Substitutions in a nanobody designed against a nitrite reductase small subunit

The target was the nitrite reductase (NAD(P)H) small subunit from Photobacterium.

Target sequence: MSQLTIEPELLKSDRRWVKICHKDELVPNLGVTALINQQQVALYYLPNHEQTAYAIDNWDPIAKAYVMSRGIIGDQDGVLCIASPLLKQHFALATGQCIENPMFALRVWDTCWHNDELWINIEH

Starting nanobody (numbered sequentially along the chain): QLQLVESGGGLVQAGGSLRLSCTASGSVLNMGWFRQGPGKEREFVAYIDFDGGDTYYADSVKGRFTISRDNAKNTLYLQMNSLKSEDTAVYYCAARESKSYPELVWGKGTRVTVSS

Predicted complex (target, then binder):
Amino acid sequence: MSQLTIEPELLKSDRRWVKICHKDELVPNLGVTALINQQQVALYYLPNHEQTAYAIDNWDPIAKAYVMSRGIIGDQDGVLCIASPLLKQHFALATGQCIENPMFALRVWDTCWHNDELWINIEH
Amino acid sequence: QLQLVESGGGLVQAGGSLRLSCTASGSVLNMGWFRQGPGKEREFVAYIDFDGGDTYYADSVKGRFTISRDNAKNTLYLQMNSLKSEDTAVYYCAARESKSYPELVWGKGTRVTVSS
């Protein structure tokens, strides 16, 4: 299984978890931008992968633009990654680490599904 | 706050070896070494992922330097062999603390001088 499962009562009592959207608001294999706690978050729904949801910063720290929701999903040497649409540098989806330049990374939020709704953990 | 402390720098003859160490005050994800030579910008040397499985090296040090880590001691190592005068620099340890904090945390550096 590709996502975390959290007991419903824990989601409600744990203020770190925020309900974002129903899966029908996402487009398979494409990015969707959400504004969460004043931050632009790029959401990726990848239904054919072990982990089916990713939440990463929409800010590309190298290009200095809010563009990661328009990135291209790929695989580099077995690492699921996203290529920046502007500079084509690759970030690992699981960790946010830039593959070509270890000085840069994206913030990554933990995700889980509950009743076909995507939740992210905004603490930290 | 995460702190990184380097040690092991010094004066060494060309062709010699040194081993650098960097101890982290807490858990970290990726760790790496960077260096800054006289009059140059800081440059990447090597990094290692959190479980020690994946390593990456700058072309200038491949085959001569080996990065490793001991997670039980929160310590990163750089074994530097076949040192050249071009390796003279201040070597900085850097680490990424967590997925939520993309910025690297930096140590204060340890000086390596390679004499001919």
């Amino acid at each position: 299984m590709s996502q975390l499962t959290i007991e419903p009562e824990l989601l409600k009592s744990d203020r770190r978890w925020v309900k974002i959207c129903h899966k029908d608001e996402l487009v398979p294999n494409l990015g969707v931008t959400a504004l969460i706690n004043q931050q632009q978050v790029a959401l990726y729904y990848l239904p054919n992968h072990e982990q089916t949801a990713y939440a990463i910063d929409n800010w590309d720290p190298i290009a200095k633009a809010y563009v990661m929701s328009r990135g291209i999903i790929g695989d580099q040497d077995g690492v699921l990654c996203i290529a920046s649409p502007l500079l084509k540098q690759h970030f690992a989806l699981a960790t946010g680490q830039c593959i070509e330049n270890p000085m840069f990374a994206l913030r990554v939020w933990d995700t889980c599904w509950h009743n076909d709704e995507l939740w992210i953990n905004i603490e930290h | 706050q995460l702190q990184l402390v380097e040690s092991g720098g010094g004066l060494v003859q060309a062709g010699g070896s040194l081993r650098l160490s960097c101890t982290a005050s807490g858990s970290v994800l990726n760790m790496g070494w960077f260096r800054q030579g006289p009059g140059k910008e800081r440059e990447f040397v090597a990094y290692i992922d959190f479980d020690g499985g994946d390593t990456y090296y700058a072309d200038s040090v491949k085959g001569r330097f080996t990065i490793s880590r001991d997670n039980a001691k929160n310590t990163l190592y750089l074994q530097m062999n076949s040192l050249k005068s071009e390796d003279t620099a201040v070597y900085y340890c850097a680490a990424r603390e967590s997925k939520s904090y993309p910025e690297l945390v930096w140590g204060k550096g340890t000086r390596v001088t390679v004499s001919s």

All structures and binding effects here are predictions from evaluating modelled interfaces, and none was measured.

1. The starting nanobody was the first reference. Y101F+L104G changed its Tyr101, which had no steady target contact, and its Leu104, which rested on target Met103. The modelled interface deteriorated sharply. The variant could not be placed reliably on the target. Losing leucine's hydrophobic cover over the methionine is a plausible cause, though the substitutions were not separated.

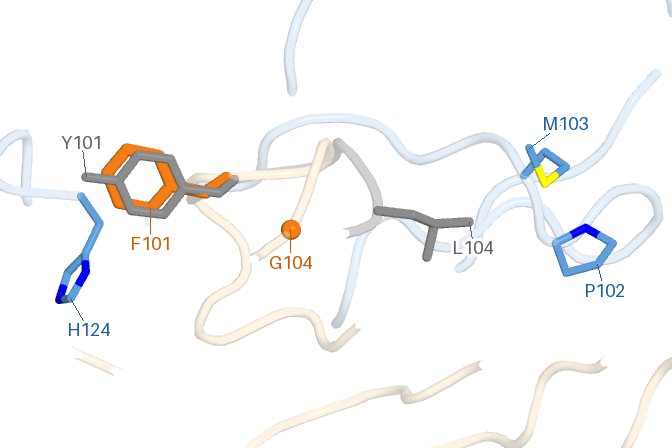
L104G and Y101F near target Pro102, Met103 and His124, with old side chains gray, new ones orange and target residues blue. Only one of the repeated predictions is pictured each time, with dashes for its possible hydrogen bonds; only those that persist from model to model count as bonds in the text.

2. In Y47F+R96Q, the nanobody gave up Tyr47, which lay against target Pro102, and Arg96, which hydrogen-bonded to the target backbone at Thr95 and Leu106 and touched Ala105. The pair was predicted to impair binding severely. No dependable pose emerged. Glutamine is shorter than arginine and has fewer hydrogen-bond donors, so it may have failed to bridge those backbone sites.

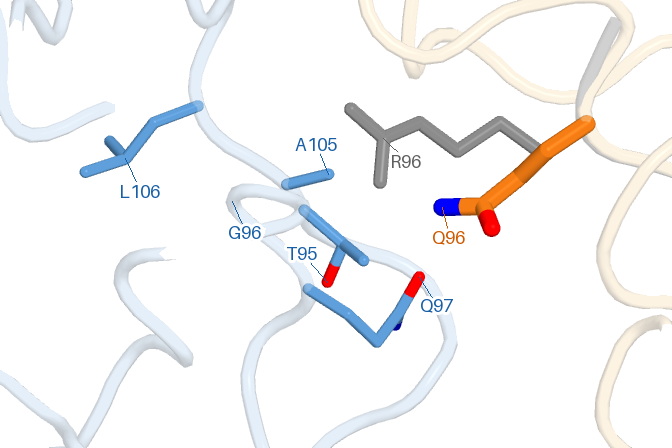
R96Q overlaid on the reference pose, with target Thr95, Ala105 and Leu106.

3. K99P+Y101R replaced the nanobody's unengaged Tyr101 along with Lys99, which touched target Thr95, shared a backbone hydrogen bond with target Val108 and formed a salt bridge with target Asp110. This was predicted to be highly damaging, and the binding geometry became uncertain. Proline cannot supply lysine's positive charge and also restricts the loop, either of which could have contributed.

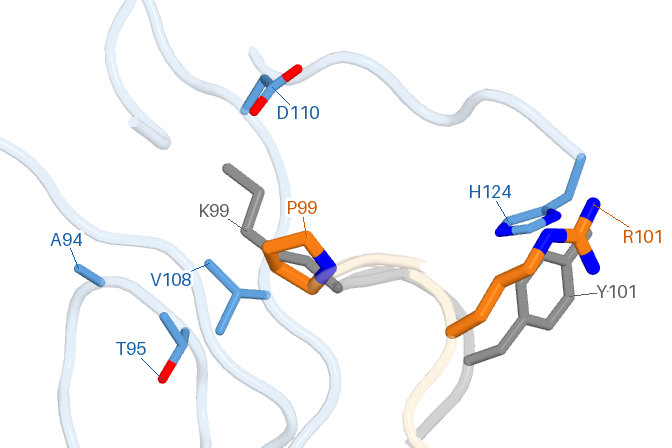
K99P and Y101R beside target Thr95, Val108, Asp110 and His124.

4. N30L+R96T altered the nanobody's Asn30, hydrogen-bonded to target Gln97, and its Arg96, bonded to the target backbone. A large deterioration of the modelled interface followed, with no credible placement. Leucine's side chain cannot hydrogen-bond and threonine lacks arginine's reach, so polar anchoring was probably lost.

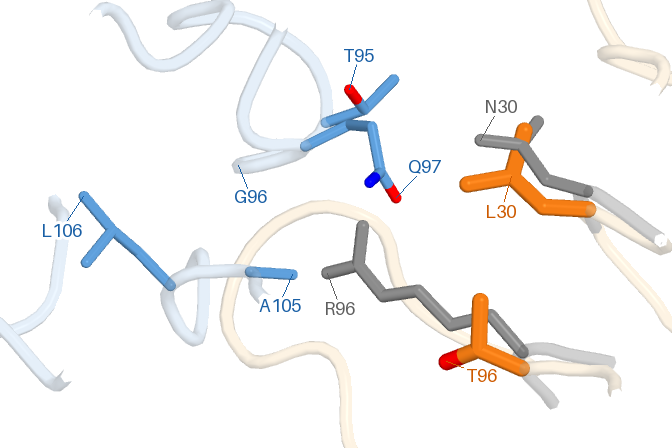
R96T and N30L overlaid on the reference pose, with target Thr95, Gln97 and Leu106.

5. K99T+L104F exchanged the lysine paired with target Asp110 and the leucine lying on target Met103. The variant was predicted to impair binding greatly, and its pose was unresolved. Threonine cannot make the salt bridge, and a rigid phenyl ring may have fitted poorly where leucine sat.

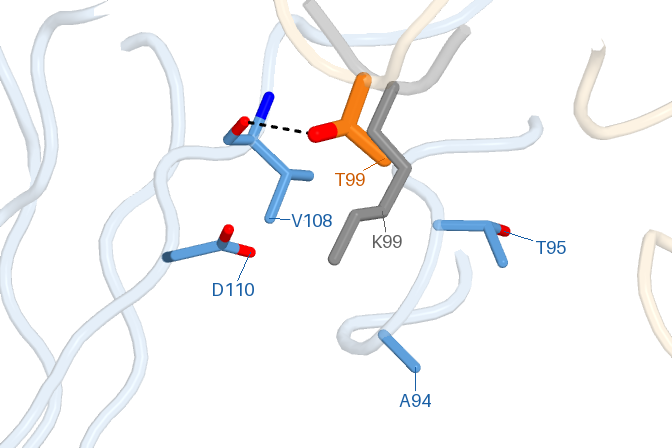
K99T with target Thr95, Val108 and Asp110.

6. N30D+S100G involved the nanobody's Asn30, the partner of target Gln97, and its Ser100, which touched target His124 and hydrogen-bonded to that residue's backbone. Together they were predicted to be very damaging. With no trustworthy complex to inspect, I can only suggest that losing the amide donor or loosening the loop with glycine was costly.

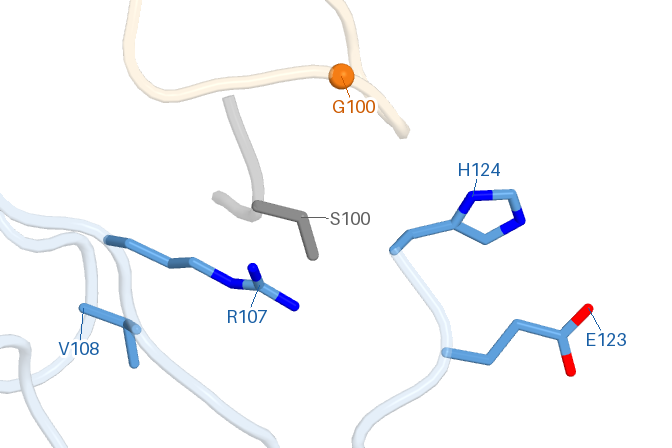
S100G overlaid on the reference pose, with target Arg107, Val108, Glu123 and His124.

7. Y101W+L104I enlarged the nanobody's Tyr101, which had no regular partner, and swapped the leucine on target Met103 for its isomer. The modelled interface deteriorated badly, leaving no reliable pose. Contacts did not explain this, although extra ring bulk or branching next to the backbone could have disturbed the loop.

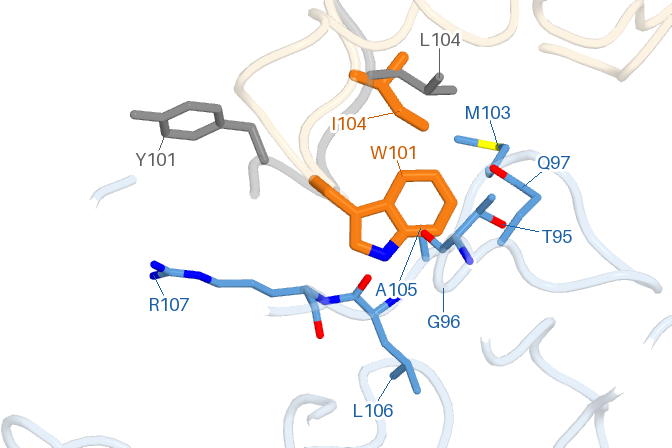
Y101W and L104I overlaid on the reference pose, with target Met103, Ala105 and Arg107.

8. G52S+K99P combined a substitution at the nanobody's Gly52, which made no lasting contact, with one at Lys99, the partner of target Thr95, Val108 and Asp110. It was predicted to impair binding heavily, and no clear binding mode remained. The proline shared with variant 3 was the natural suspect, but it was not tested alone.

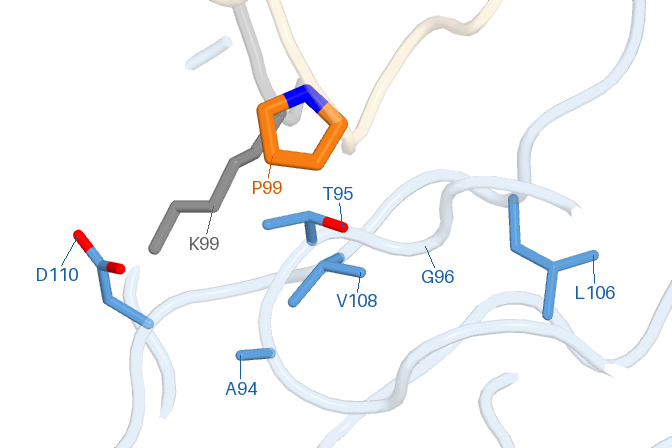
K99P overlaid on the reference pose, with target Thr95, Val108 and Asp110.

9. D49F+D51E replaced two nanobody aspartates, neither in steady contact with the target. The modelled interface improved, and this variant became the reference. Phe49 settled against target Gln97, while Glu51 still had no consistent partner. An aromatic face can cover a glutamine side chain in a way that a short carboxylate cannot, which may explain the gain, though a contribution from Glu51 was not excluded.

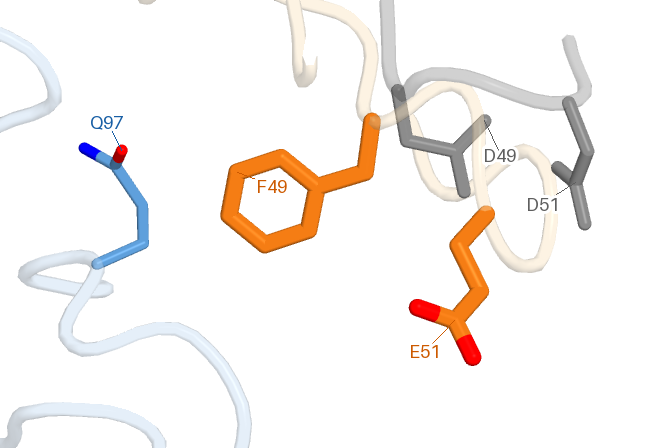
D49F and D51E with target Gln97.

10. Y47V+Y101S removed two nanobody rings: Tyr47, on target Pro102, and Tyr101, which in the new reference leaned on target His124. The combination was predicted to be damaging. Neither replacement kept a steady contact, probably because both were too short to reach the surfaces the tyrosines had covered.

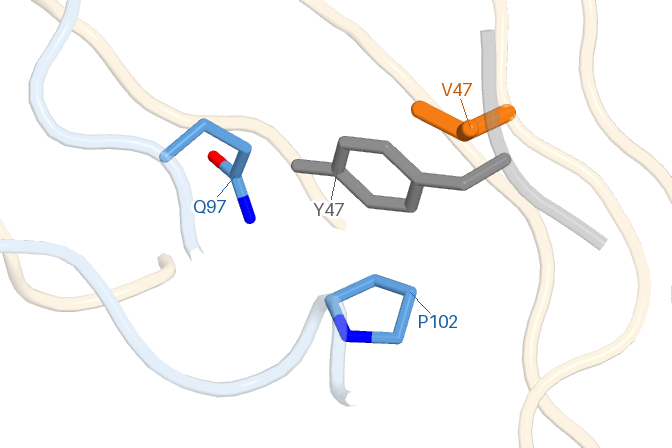
Y47V near target Gln97 and Pro102.

11. K99P+Y101V changed the lysine engaging target Thr95, Val108 and Asp110, plus the tyrosine on target His124. The modelled interface deteriorated. Pro99 kept the packing and the backbone hydrogen bond to target Val108, presumably through its carbonyl, but the salt bridge disappeared. Val101 found no partner, and the nanobody's Arg96 lost its bond to target Leu106. Preserving the backbone pairing was apparently not enough without these side-chain interactions.

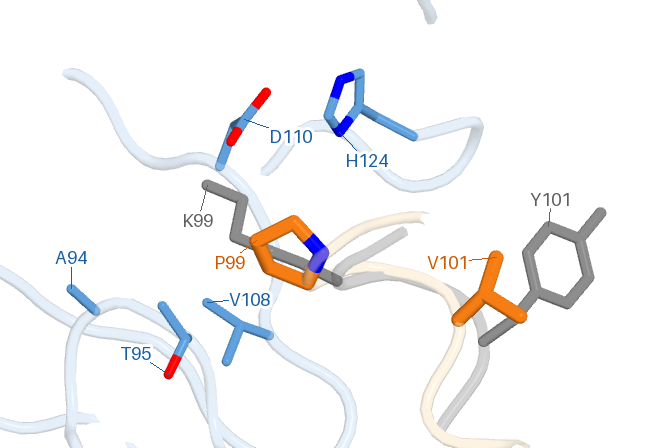
K99P and Y101V beside target Thr95, Val108, Asp110 and His124.

12. With N30P+S100M, the nanobody lost the asparagine bonded to target Gln97 and the serine touching target His124. Severe damage to binding was predicted, and the complex could not be modelled with confidence. Proline has no side-chain amide to offer the glutamine, and methionine may have been too bulky for the serine's place.

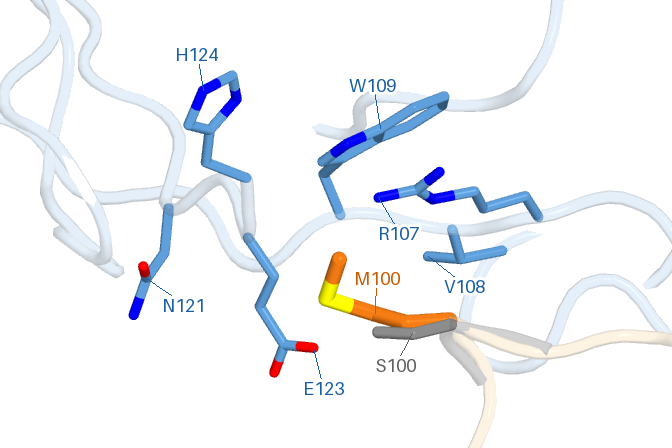
S100M among target Arg107, Trp109, Glu123 and His124.

13. G52S+D54N changed the nanobody's Gly52, still without a steady contact, and its Asp54, which only grazed target Val79. This was predicted to improve binding greatly, and the variant became the reference, retaining D49F+D51E. Asn54 hydrogen-bonded to target Asp77, while Ser52 brushed target Asp77 and Val79. Elsewhere, Asn30 gained packing against target Gln97, Tyr47 bonded to the backbone of target Cys98, and Phe49 reached target Val79. Replacing a carboxylate near an aspartate with a neutral donor plausibly turned repulsion into attraction, although serine may also have steadied the loop.

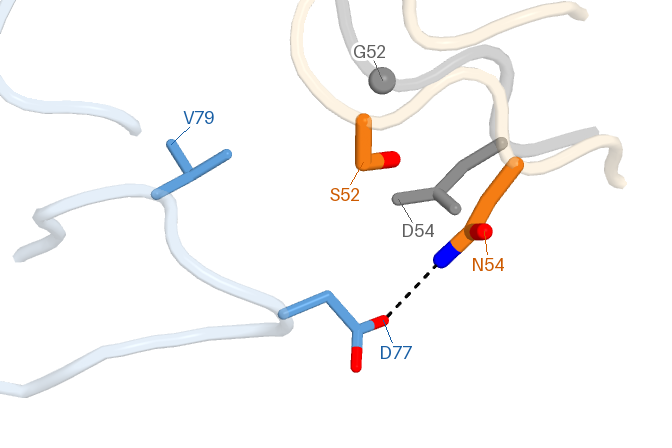
D54N and G52S with target Asp77 and Val79, the earlier nanobody overlaid on the variant's pose.

14. Y47R+E51R put arginines in place of Tyr47, which engaged target Cys98 and Pro102, and Glu51, which by now touched target Val79 and hydrogen-bonded to target Thr95. The modelled interface deteriorated drastically, with no convincing pose. Arginine probably could reproduce neither tyrosine's fit against proline nor glutamate's role as a hydrogen-bond acceptor.

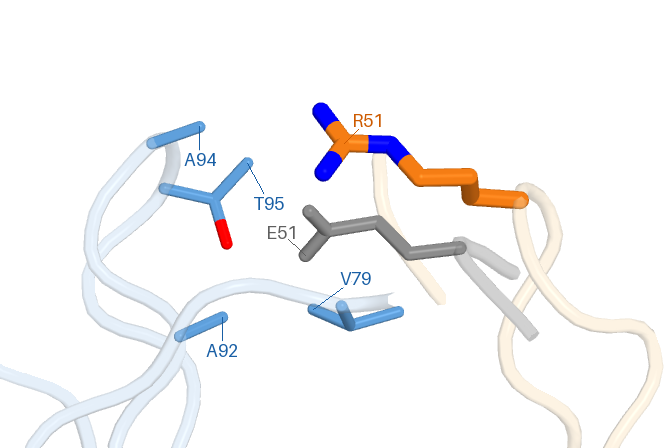
E51R overlaid on the reference pose, with target Val79, Ala92, Ala94 and Thr95.

15. F49W+Y101R replaced Phe49, nestled among the target's Val79, Ala92, Gln97 and Ile99, and Tyr101, on target His124. The pair was predicted to be strongly damaging. Trp49 touched only target Thr95 and Gln97, and Arg101 had no stable contact. The nanobody's Pro102 picked up target Leu106, but its Asn30 and Glu51 lost packing and its Tyr47 lost the bond to target Cys98. The indole may have been too large for the hydrophobic patch, displacing its neighbours.

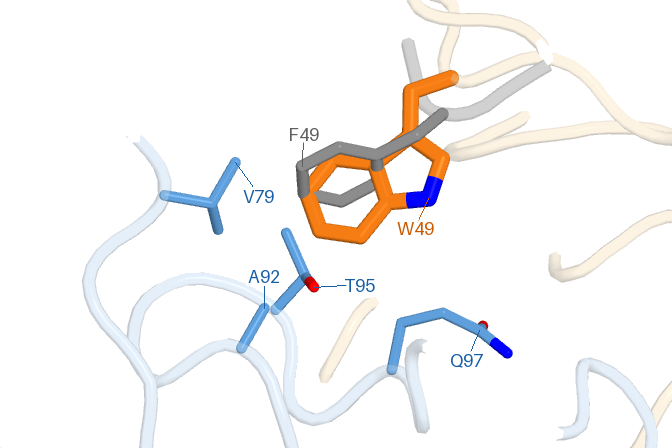
F49W with target Val79, Ala92, Thr95 and Gln97, the earlier nanobody overlaid on the variant's pose.

16. F49W+K99P changed the same phenylalanine together with the lysine salt-bridged to target Asp110. It was predicted to impair binding substantially. Trp49 retained target Gln97 and Ile99 but lost Val79 and Ala92, while Pro99 kept the backbone pairing without the salt bridge. The nanobody also lost Asn30's packing and the hydrogen bonds from Tyr47 and Glu51. This resemblance to variant 15 suggested that tryptophan unsettled the surrounding interface.

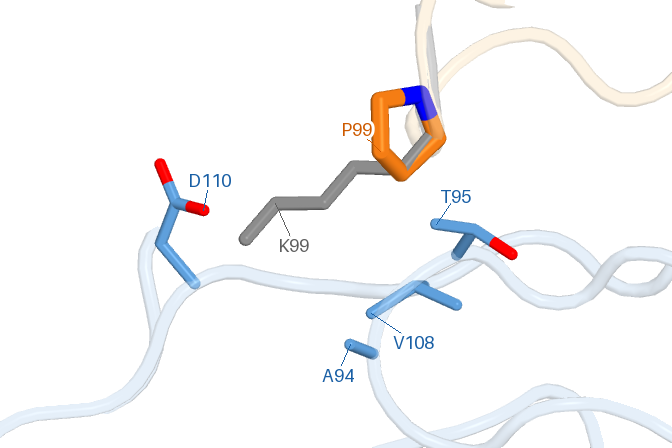
K99P next to target Ala94, Thr95, Val108 and Asp110.

17. Y47W+F49V enlarged the ring contacting target Cys98 and Pro102 and shrank the side chain covering target Val79, Ala92, Gln97 and Ile99. The modelled interface deteriorated steeply. Trp47 stayed on the proline but lost the backbone hydrogen bond, and Val49 made no steady contact. The nanobody's Asn30, Phe34 and Glu51 each lost some packing too. Valine was likely too short, and tryptophan lacked tyrosine's hydroxyl.

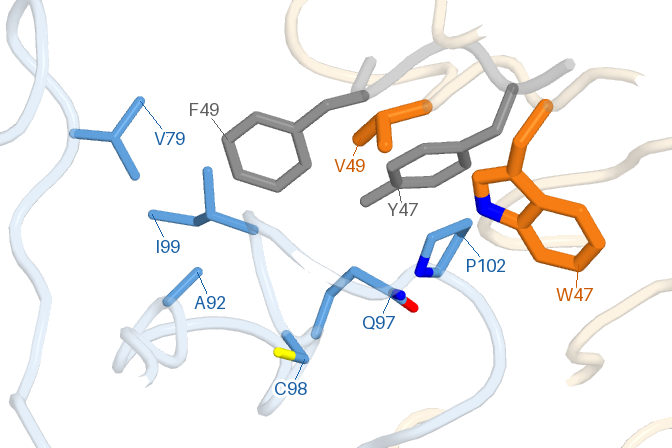
Y47W and F49V with target Val79, Ala92, Gln97, Cys98, Ile99 and Pro102.

18. F49L+R96V replaced the phenylalanine on that patch and the arginine that hydrogen-bonded to the target's Gln97 and Thr95 backbone while touching Ala105. This was predicted to be severely damaging, and no pose could be assigned with confidence. Valine cannot make arginine's hydrogen bonds, and leucine may have covered the patch less fully.

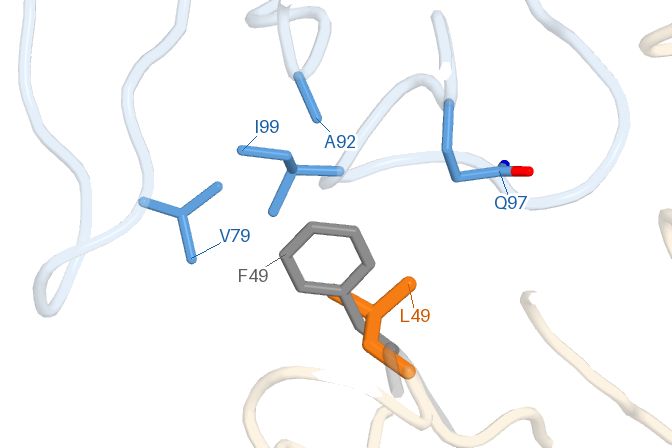
F49L overlaid on the reference pose, with target Val79, Ala92, Gln97 and Ile99.

The best design was variant 13, carrying D49F+D51E+G52S+D54N. It was predicted to bind far better than the starting nanobody, with moderate confidence in its modelled interface.

Final nanobody: QLQLVESGGGLVQAGGSLRLSCTASGSVLNMGWFRQGPGKEREFVAYIFFESGNTYYADSVKGRFTISRDNAKNTLYLQMNSLKSEDTAVYYCAARESKSYPELVWGKGTRVTVSS

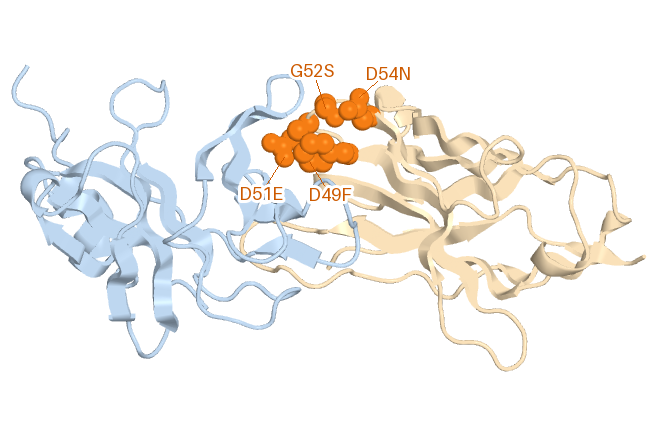
The final complex, with the target pale blue, the nanobody pale orange and side chains that differ from the start shown as orange spheres.

For this target, the predictions favored aromatic packing surrounded by well-matched polar groups. In the nanobody, that meant phenylalanine at 49 over the target's Val79, Ala92, Gln97 and Ile99, and tyrosine at 47 to cover target Pro102 and bond to the Cys98 backbone. They also favored a neutral amide at 54 facing target Asp77, accompanied by Ser52, and glutamate at 51 bonding to target Thr95. The gains came in pairs, so individual contributions remain inferred.

The predictions further favored keeping the nanobody's Asn30 and Arg96 as hydrogen-bonding partners for the target's Thr95 to Gln97 stretch, Lys99 as the positive charge opposite target Asp110, and Tyr101 against target His124. The nanobody's Phe34, Leu104 and Trp106 supplied hydrophobic cover for target Met103. Variants that resized the side chain at 49, replaced the tyrosine at 47 or 101, shortened Arg96, removed the charge at 99, or altered positions 30, 100 or 104 were all disfavored in the combinations modelled.